# A minibinder against an Arabidopsis OTU domain

A binder for this site had to cover a chemically mixed surface, where β-strands set aliphatic and aromatic side chains beside serines and histidines, and the flanking loops carried lysines. Burying nonpolar groups is generally favorable, but polar groups buried with them need partners to replace water.

The target was the OTU domain of putative OVARIAN TUMOR DOMAIN-containing deubiquitinating enzyme 8 from Arabidopsis thaliana: MMKSDGNCQFRALADQLYQNSDCHELVRQEIVKQNMSLSTNSQWGDEVTLRVAADVYQVKIILITSIKLIPFMEFLPKSQKEPDKVIHMSYLAGIHFNSIYKK

The starting design was a helical minibinder of 80 residues: DELLERFRTMAEEYNNARYGSDDEEMDKVFRVLEPLIQDLANELSDEKFERAMRVIIEFISDPDADVEDAVDEMEEILNQ

Predicted starting complex, target first:
């Protein structure tokens, strides 16, 4: 389980991408750099972050949530190329994000 | 087997929670679902895990989903 410190989605991403959840600051910086043109939206901040991450790292992200109305989300890169990797994450609303590791 | 029965129990509880008015019940089920998915990822090949994830996603996304249909699909995957 990832630490609940406001960086949990970035720690989960860093863990999946670099196998080191402490690289979260690097991941945050890359996402913010790509996401500089985004204004504050009415959307989930976490949803925008994951959409940018899918583009930056060319991965498909599958997110399972505890939100009854949105139990599942899929984030695809804008590129027409097939994603190199599928990342599975889970979101317990208001509590934490987790990574699901493949062996 | 143990994974299949954990999936069945989770699916039954998920259906109960999605029709209830108490979000705490969904949180409880989700805390069961997360480690179940992780154990499926650990036990299954990449191909089987992706198939298992599709079964889970279809189940949680369809409010009329039938527990026994999902269990049957998961059993087929686990028995290969």
């Amino acid at each position: 389980m990832m630490k609940s410190d406001g960086n949990c989605q970035f720690r989960a991403l860093a863990d999946q991408l670099y196998q080191n959840s402490d690289c979260h600051e690097l991941v945050r910086q890359e996402i913010v750099k790509q996401n500089m043109s985004l204004s504050t939206n009415s959307q989930w901040g976490d949803e925008v972050t994951l959409r940018v991450a899918a583009d930056v790292y060319q991965v498909k992200i599958i997110l399972i949530t505890s939100i009854k109305l949105i139990p599942f989300m899929e984030f695809l890169p804008k590129s027409q190329k097939e994603p190199d990797k599928v990342i599975h994450m889970s979101y317990l609303a208001g509590i934490h994000f987790n990574s699901i590791y493949k062996k | 087997d143990e994974l299949l029965e954990r999936f069945r129990t989770m699916a039954e509880e998920y259906n109960n929670a999605r029709y209830g008015s108490d979000d705490e019940e969904m949180d409880k089920v989700f805390r069961v679902l997360e480690p179940l998915i992780q154990d499926l990822a650990n036990e299954l090949s990449d191909e089987k895990f992706e198939r298992a994830m599709r079964v889970i996603i279809e189940f949680i996304s369809d409010p009329d989903a039938d527990v026994e249909d999902a269990v049957d699909e998961m059993e087929e995957i686990l028995n290969q």

All structures and effects on binding came from a structure prediction model, so they are plausible estimates and were never measured. A script chose each candidate's mutations and applied them to the parent sequence, meaning the best design up to that point.

## The strand surface around target His88, Ser90 and Ile100

The first candidate combined G20S, R51Q and M53L. Binder Gly20 had made a backbone hydrogen bond to target Lys68, Met53 had rested against target His88, and Arg51 had no lasting partner. The candidate ranked better and became the parent sequence. Ser20 kept the backbone bond and Gln51 stayed free, while Leu53, on helix 3, reached target Ile62 as well as His88. Branched leucine may have fitted this patch better, though its effect was not isolated.

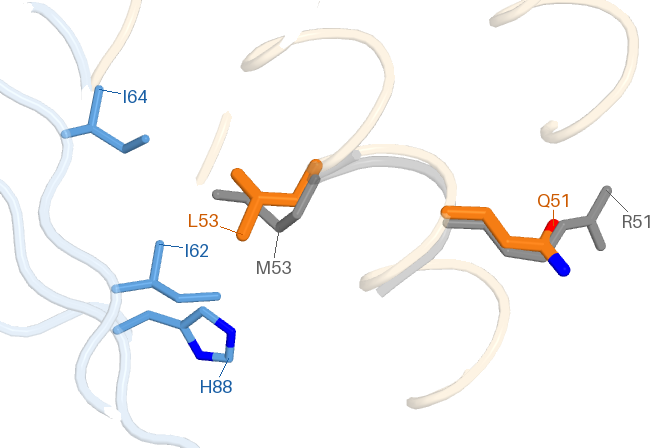
M53L and R51Q near target Ile62, Ile64 and His88, with old side chains in gray, new ones in orange and target residues in blue. The close-ups each come from a single predicted structure, whose polar contacts are dashed; the text counts only contacts that most of the models share.

Next came D27T, I37L, A41V and S61T. Binder Asp27 had touched target Leu92, and Ile37 target Ile100. Ala41 had only grazed the target's Ile100 to Lys102, as Ser61 had its Pro71 and Phe72. The set was predicted to improve binding and was carried forward. Val41 settled against target Ile100 and Tyr101 and made a backbone hydrogen bond to Lys102, while the other mutated positions kept similar contacts. Binder Asn42 also bonded to the backbone of target Lys103, though Phe30 and Arg31 lost some contact. Valine filling space left by alanine was a plausible contributor.

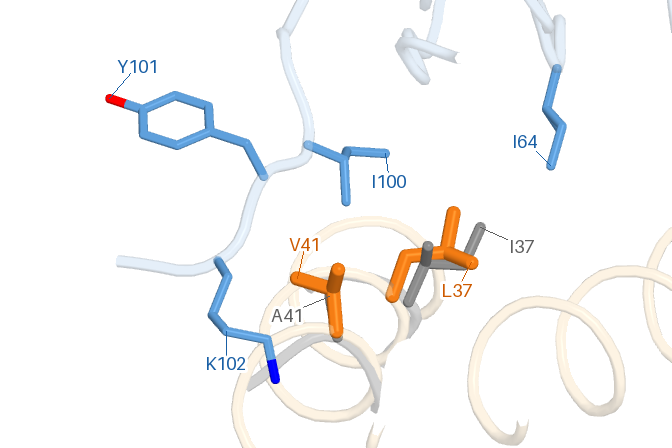
A41V and I37L with target Ile64, Ile100, Tyr101 and Lys102.

E34N and E50H replaced two binder glutamates. Glu34, on helix 2, had hydrogen-bonded to target Ser90, His96 and Asn98, and Glu50 to target His88. This candidate came out far behind in the prediction. Asn34 held only the Ser90 bond, and His50 found no steady partner. Shorter and uncharged, asparagine probably could not span the polar cluster as glutamate had.

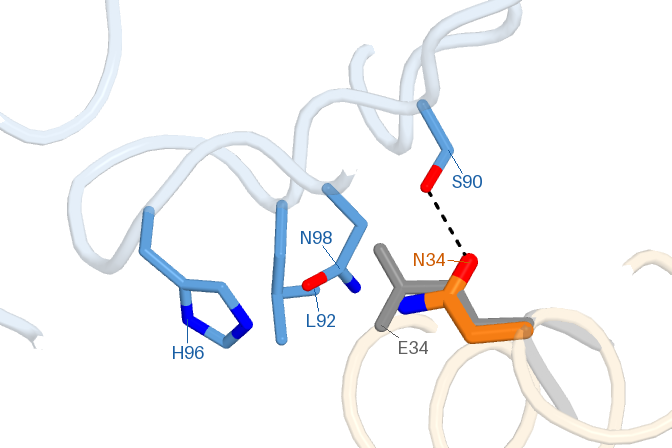
E34N beside target Ser90, Leu92, His96 and Asn98.

On helix 3, F49W enlarged a ring that had lain against target His88, and E58R reversed a charge away from the interface. The pair ranked slightly better and entered the parent sequence. Trp49 covered both target His88 and Ile100, suggesting a small benefit from the broader ring, while Arg58 stayed free. Binder Glu50 lost its bond to His88 here too, which pointed to position 34 as the likelier cause of the preceding drop.

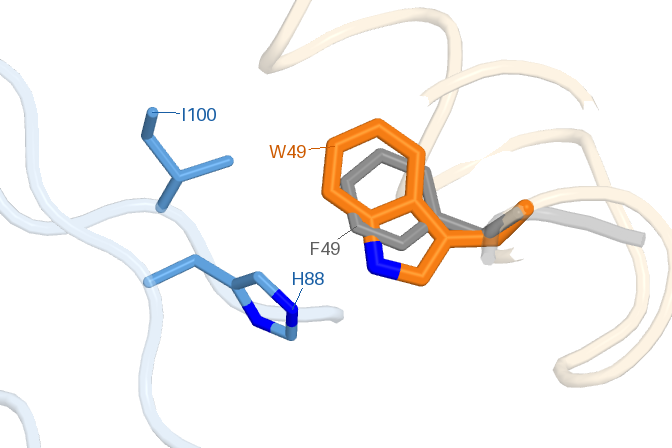
F49W with target His88 and Ile100.

## Helix 2, target Leu92 and the periphery

D23E changed a binder residue that had brushed target Lys68, and R31E one that had leaned on target Leu92. Predicted binding was essentially unchanged, and the parent sequence stayed. Neither new glutamate held on to the target, so the old contacts were probably worth little.

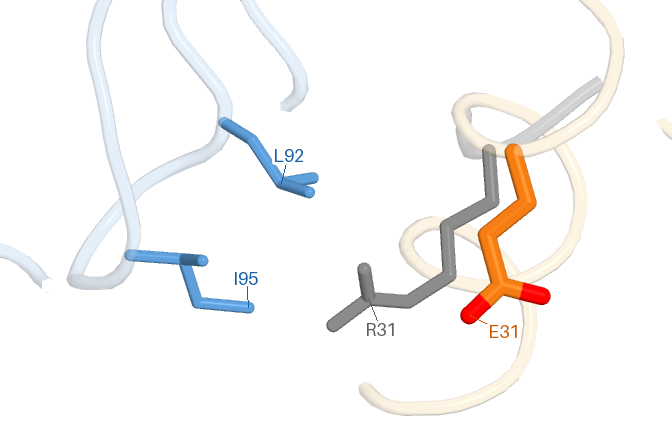
R31E near target Leu92 and Ile95.

D23E then appeared with E5R, N16R and E47D. Of the original binder residues, only Asp23 had reached the target, lightly, at Lys68. The candidate ranked about level and was not adopted. None of the new side chains engaged the target. Binder Glu50 regained its bond to target His88, with no evident net benefit.

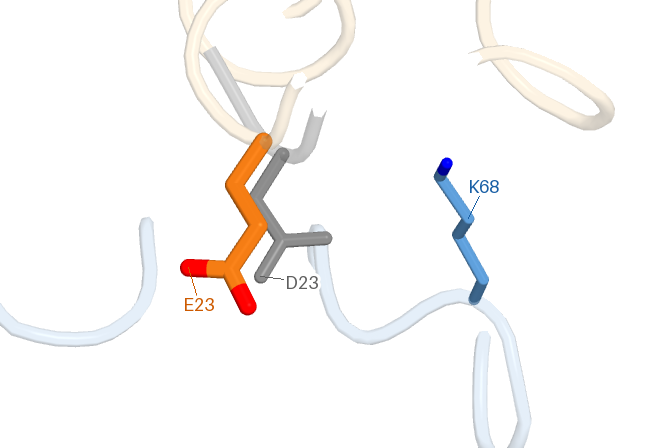
D23E near target Lys68.

Another candidate carried R18N, M26N, R31L and E34W. Binder Arg18 had skimmed target Lys68, Met26 had lain against target Ser66 and Lys68, Arg31 had touched target Leu92, and Glu34 had bonded to the polar cluster. It ranked far worse. The model could not place this binder with confidence, so no new contacts could be read. A bulky tryptophan at the polar cluster was a reasonable suspect, but the other mutations could have contributed.

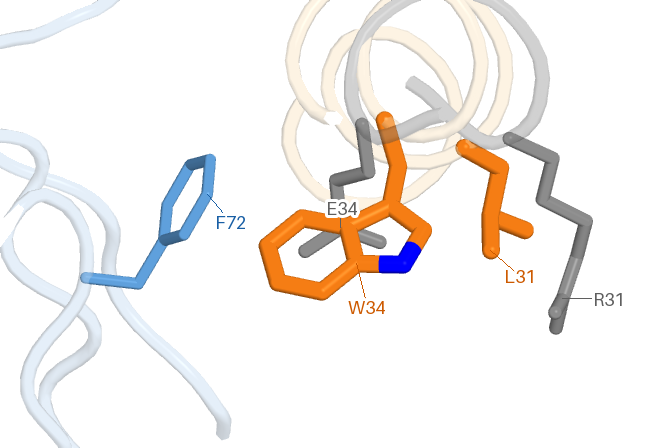
E34W and R31L with target Phe72, the old binder laid onto the new pose.

E5R and T9N on helix 1, together with D66S in a binder loop, altered residues with no regular target contact. The prediction hardly moved, and the parent sequence was retained. The replacements also stayed clear of the target, which likely explained the tolerance.

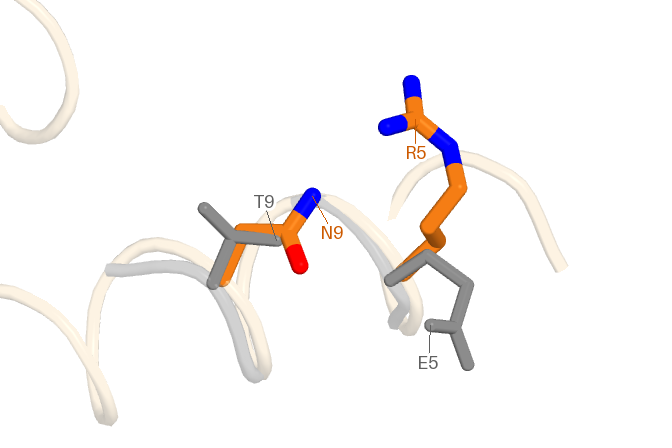
E5R and T9N, with no target residue close enough to be drawn.

D23W, F30M, V41F and I60L were tried together. Binder Phe30 had spread over target Ile64, Thr65, Ser66, Tyr91 and Leu92, and Val41 over target Ile100 to Lys102. Ile60 had met target Ile64 and Pro71, while Asp23 just reached Lys68. The combination was predicted to weaken binding greatly. Met30 lost target Tyr91, Trp23 only brushed target Ala93, and Leu60 kept the same partners. Phe41 added target His88, but binder Trp49 lost Ile100 and binder Ala17 its bond to Lys68. Removing the flat ring at 30 or crowding the site at 41 could each have been responsible.

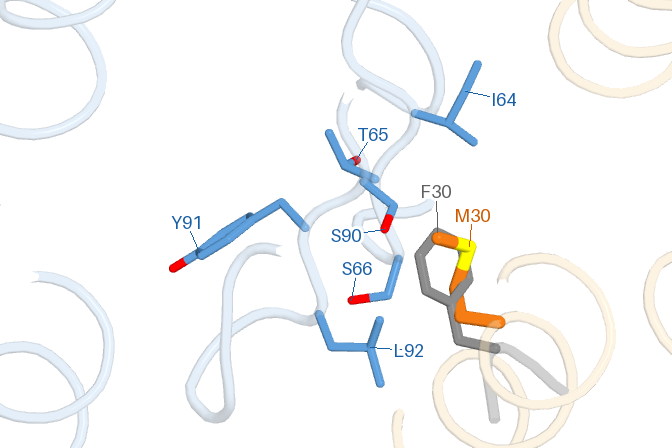
F30M among target Ile64, Thr65, Ser66, Ser90, Tyr91 and Leu92.

T27R and E34H changed the binder threonine beside target Leu92 and the glutamate bonded to target Ser90, His96 and Asn98. The result fell far behind the parent sequence in the prediction. Arg27 still touched Leu92. His34 lay against target Asn98 and Ile100 but hydrogen-bonded only to Ser90. As with asparagine, polarity alone seemed no substitute for glutamate's carboxylate and reach.

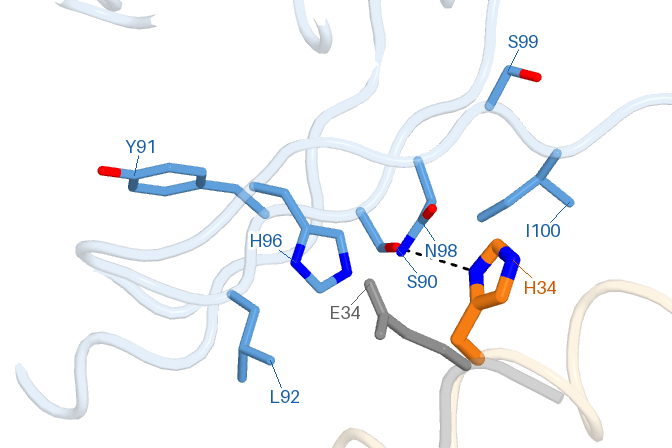
E34H with target Ser90, His96, Asn98, Ile100 and their neighbors.

## The target segment from Ser99 to Lys103

T27I, V41A and L44G followed. Binder Thr27 had touched target Leu92, Val41 had covered target Ile100 to Lys102, and Leu44 had made a backbone bond to Lys102. These mutations were predicted to impair binding severely. Ile27 added target Ile95 and Gly44 preserved the backbone bond, but Ala41 scarcely reached its former partners. That agreed with the earlier gain accompanying A41V, although glycine could also have loosened the binder's loop.

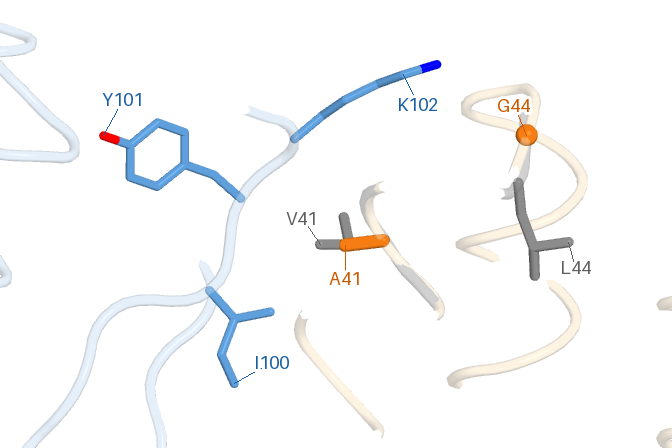
V41A and L44G beside target Ile100, Tyr101 and Lys102.

Q38Y came with I57F and I60V. Binder Gln38 had hydrogen-bonded to the backbone of target Tyr101. Both isoleucines had touched target Ile64, with Ile57 also on Phe72 and Ile60 on Pro71. The candidate ranked much worse. Tyr38 bonded to the backbone of target Ser99 instead, and neither Phe57 nor Val60 reached Ile64. Those Ile64 contacts had also vanished in candidates that ranked level, so the shifted bond or the altered side-chain shapes seemed likelier causes.

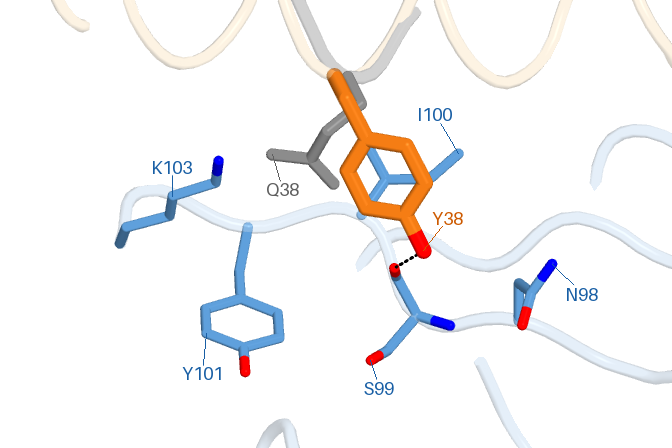
Q38Y with target Asn98, Ser99, Ile100, Tyr101 and Lys103.

Among Y19H, S21P, R31E and E76A, only R31E replaced a binder residue in contact with the target, at Leu92. The candidate came out roughly even and was not kept. Glu31 again let go of Leu92, Pro21 faintly touched target Lys68, and the other two remained free. Arg31 once more looked dispensable.

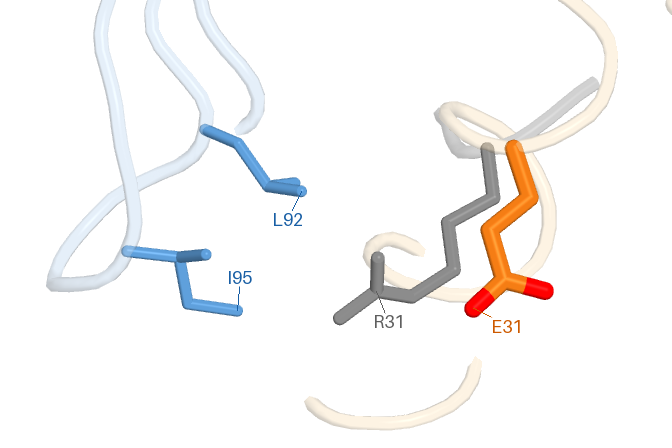
R31E beside target Leu92 and Ile95.

R18Y and Q38H replaced the binder arginine that had skimmed target Lys68 and the glutamine bonded to target Tyr101. The pair was predicted to weaken binding. Tyr18 gained closer contact and a backbone bond with Lys68, whereas His38 rested against target Lys103 without bonding to Tyr101. Like tyrosine, histidine may have been unable to position a hydrogen-bond donor where glutamine's flexible amide had.

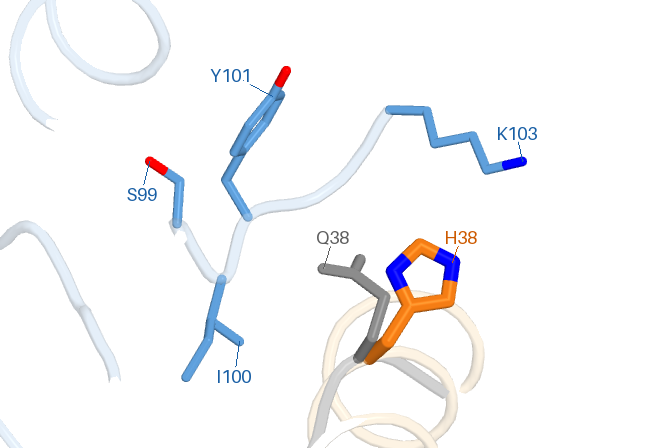
Q38H with target Ser99, Ile100, Tyr101 and Lys103.

## The patch around target Ile64

S20D, T27V and I57M affected binder Ser20, backbone-bonded to target Lys68, Thr27, beside target Leu92, and Ile57, on target Ile64 and Phe72. This candidate came out behind in the prediction. Asp20 kept its bond, Val27 made only glancing contacts, and Met57 exchanged Ile64 for target Ile62 while retaining Phe72. Binder Asp22 and Asp23 gained bonds to Lys68, so the contacts did not clearly explain the loss.

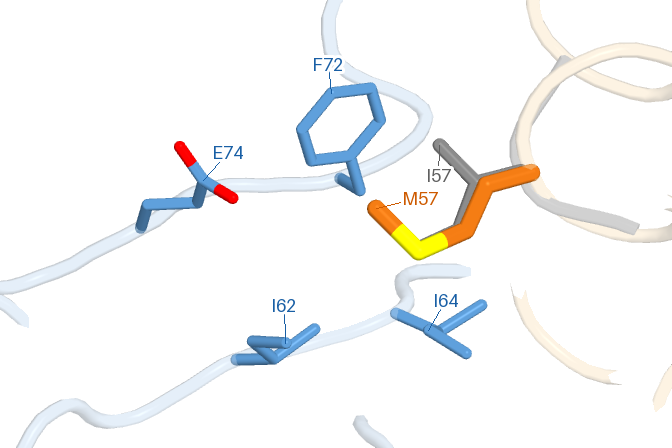
I57M with target Ile62, Ile64, Phe72 and Glu74.

F30H changed the binder ring lying between the target's Ile64 to Ser66 and its Tyr91 and Leu92, while T61L changed a neighbor of target Phe72. The candidate ranked worse. His30 hydrogen-bonded to the backbone of target Thr65 but lost Ile64 and Tyr91, and Leu61 added target Pro71. The new bond may not have repaid the lost nonpolar contact, consistent with the earlier candidate containing Met30.

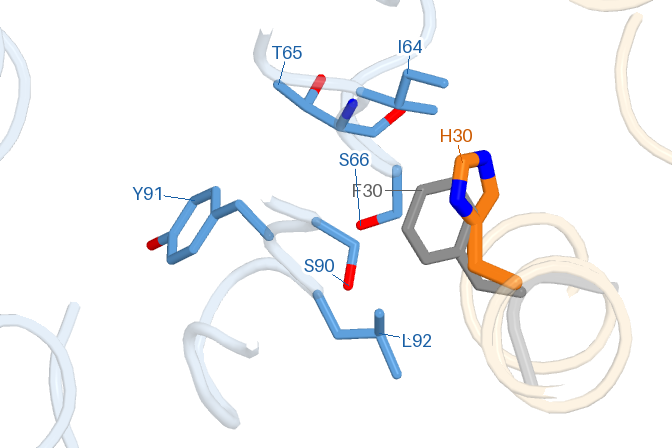
F30H among target Ile64, Thr65, Ser66, Ser90, Tyr91 and Leu92.

## The interface as a whole

The best design was the fourth candidate, which carried G20S, D27T, I37L, A41V, F49W, R51Q, M53L, E58R and S61T. It ranked far better than the start, and its interface was predicted with confidence.

Final sequence: DELLERFRTMAEEYNNARYSSDDEEMTKVFRVLEPLLQDLVNELSDEKWEQALRVIIRFITDPDADVEDAVDEMEEILNQ

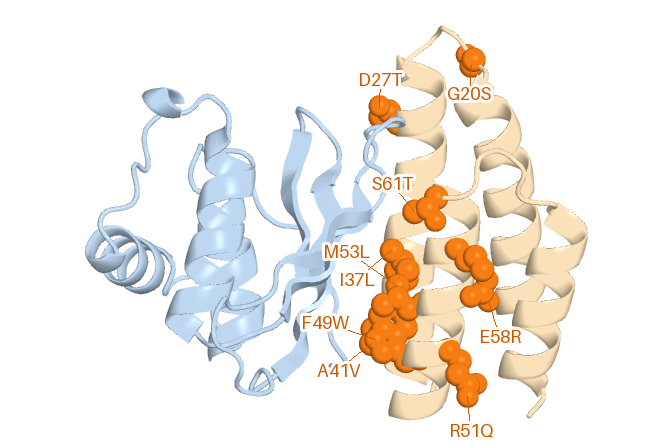
The final complex, with the target in pale blue, the binder in pale orange and side chains that differ from the start as orange spheres.

The predictions favored precise polar contacts set among well-fitted nonpolar ones, although no mutation was tested alone. On binder helix 2, the clearest preference was glutamate at 34, bonded to target Ser90, His96 and Asn98. They also favored phenylalanine at 30 between target Ile64 and Leu92, glutamine at 38 for the backbone of target Tyr101, and mid-sized valine at 41, which shared target Ile100 with Leu37.

On helix 3, the favored face was nonpolar: Trp49 and Leu53 around target His88, and Ile57 and Ile60 over target Ile64, Pro71 and Phe72. Backbone bonds from binder positions 17, 20 and 44 held the target's lysine-bearing loops, while Arg31 and several positions outside the interface tolerated change. The predictions argued against replacing Glu34, putting rings at 38, giving 41 a much smaller or larger side chain, swapping Phe30 for a flexible or polar residue and, less certainly, reshaping the isoleucines at 57 and 60.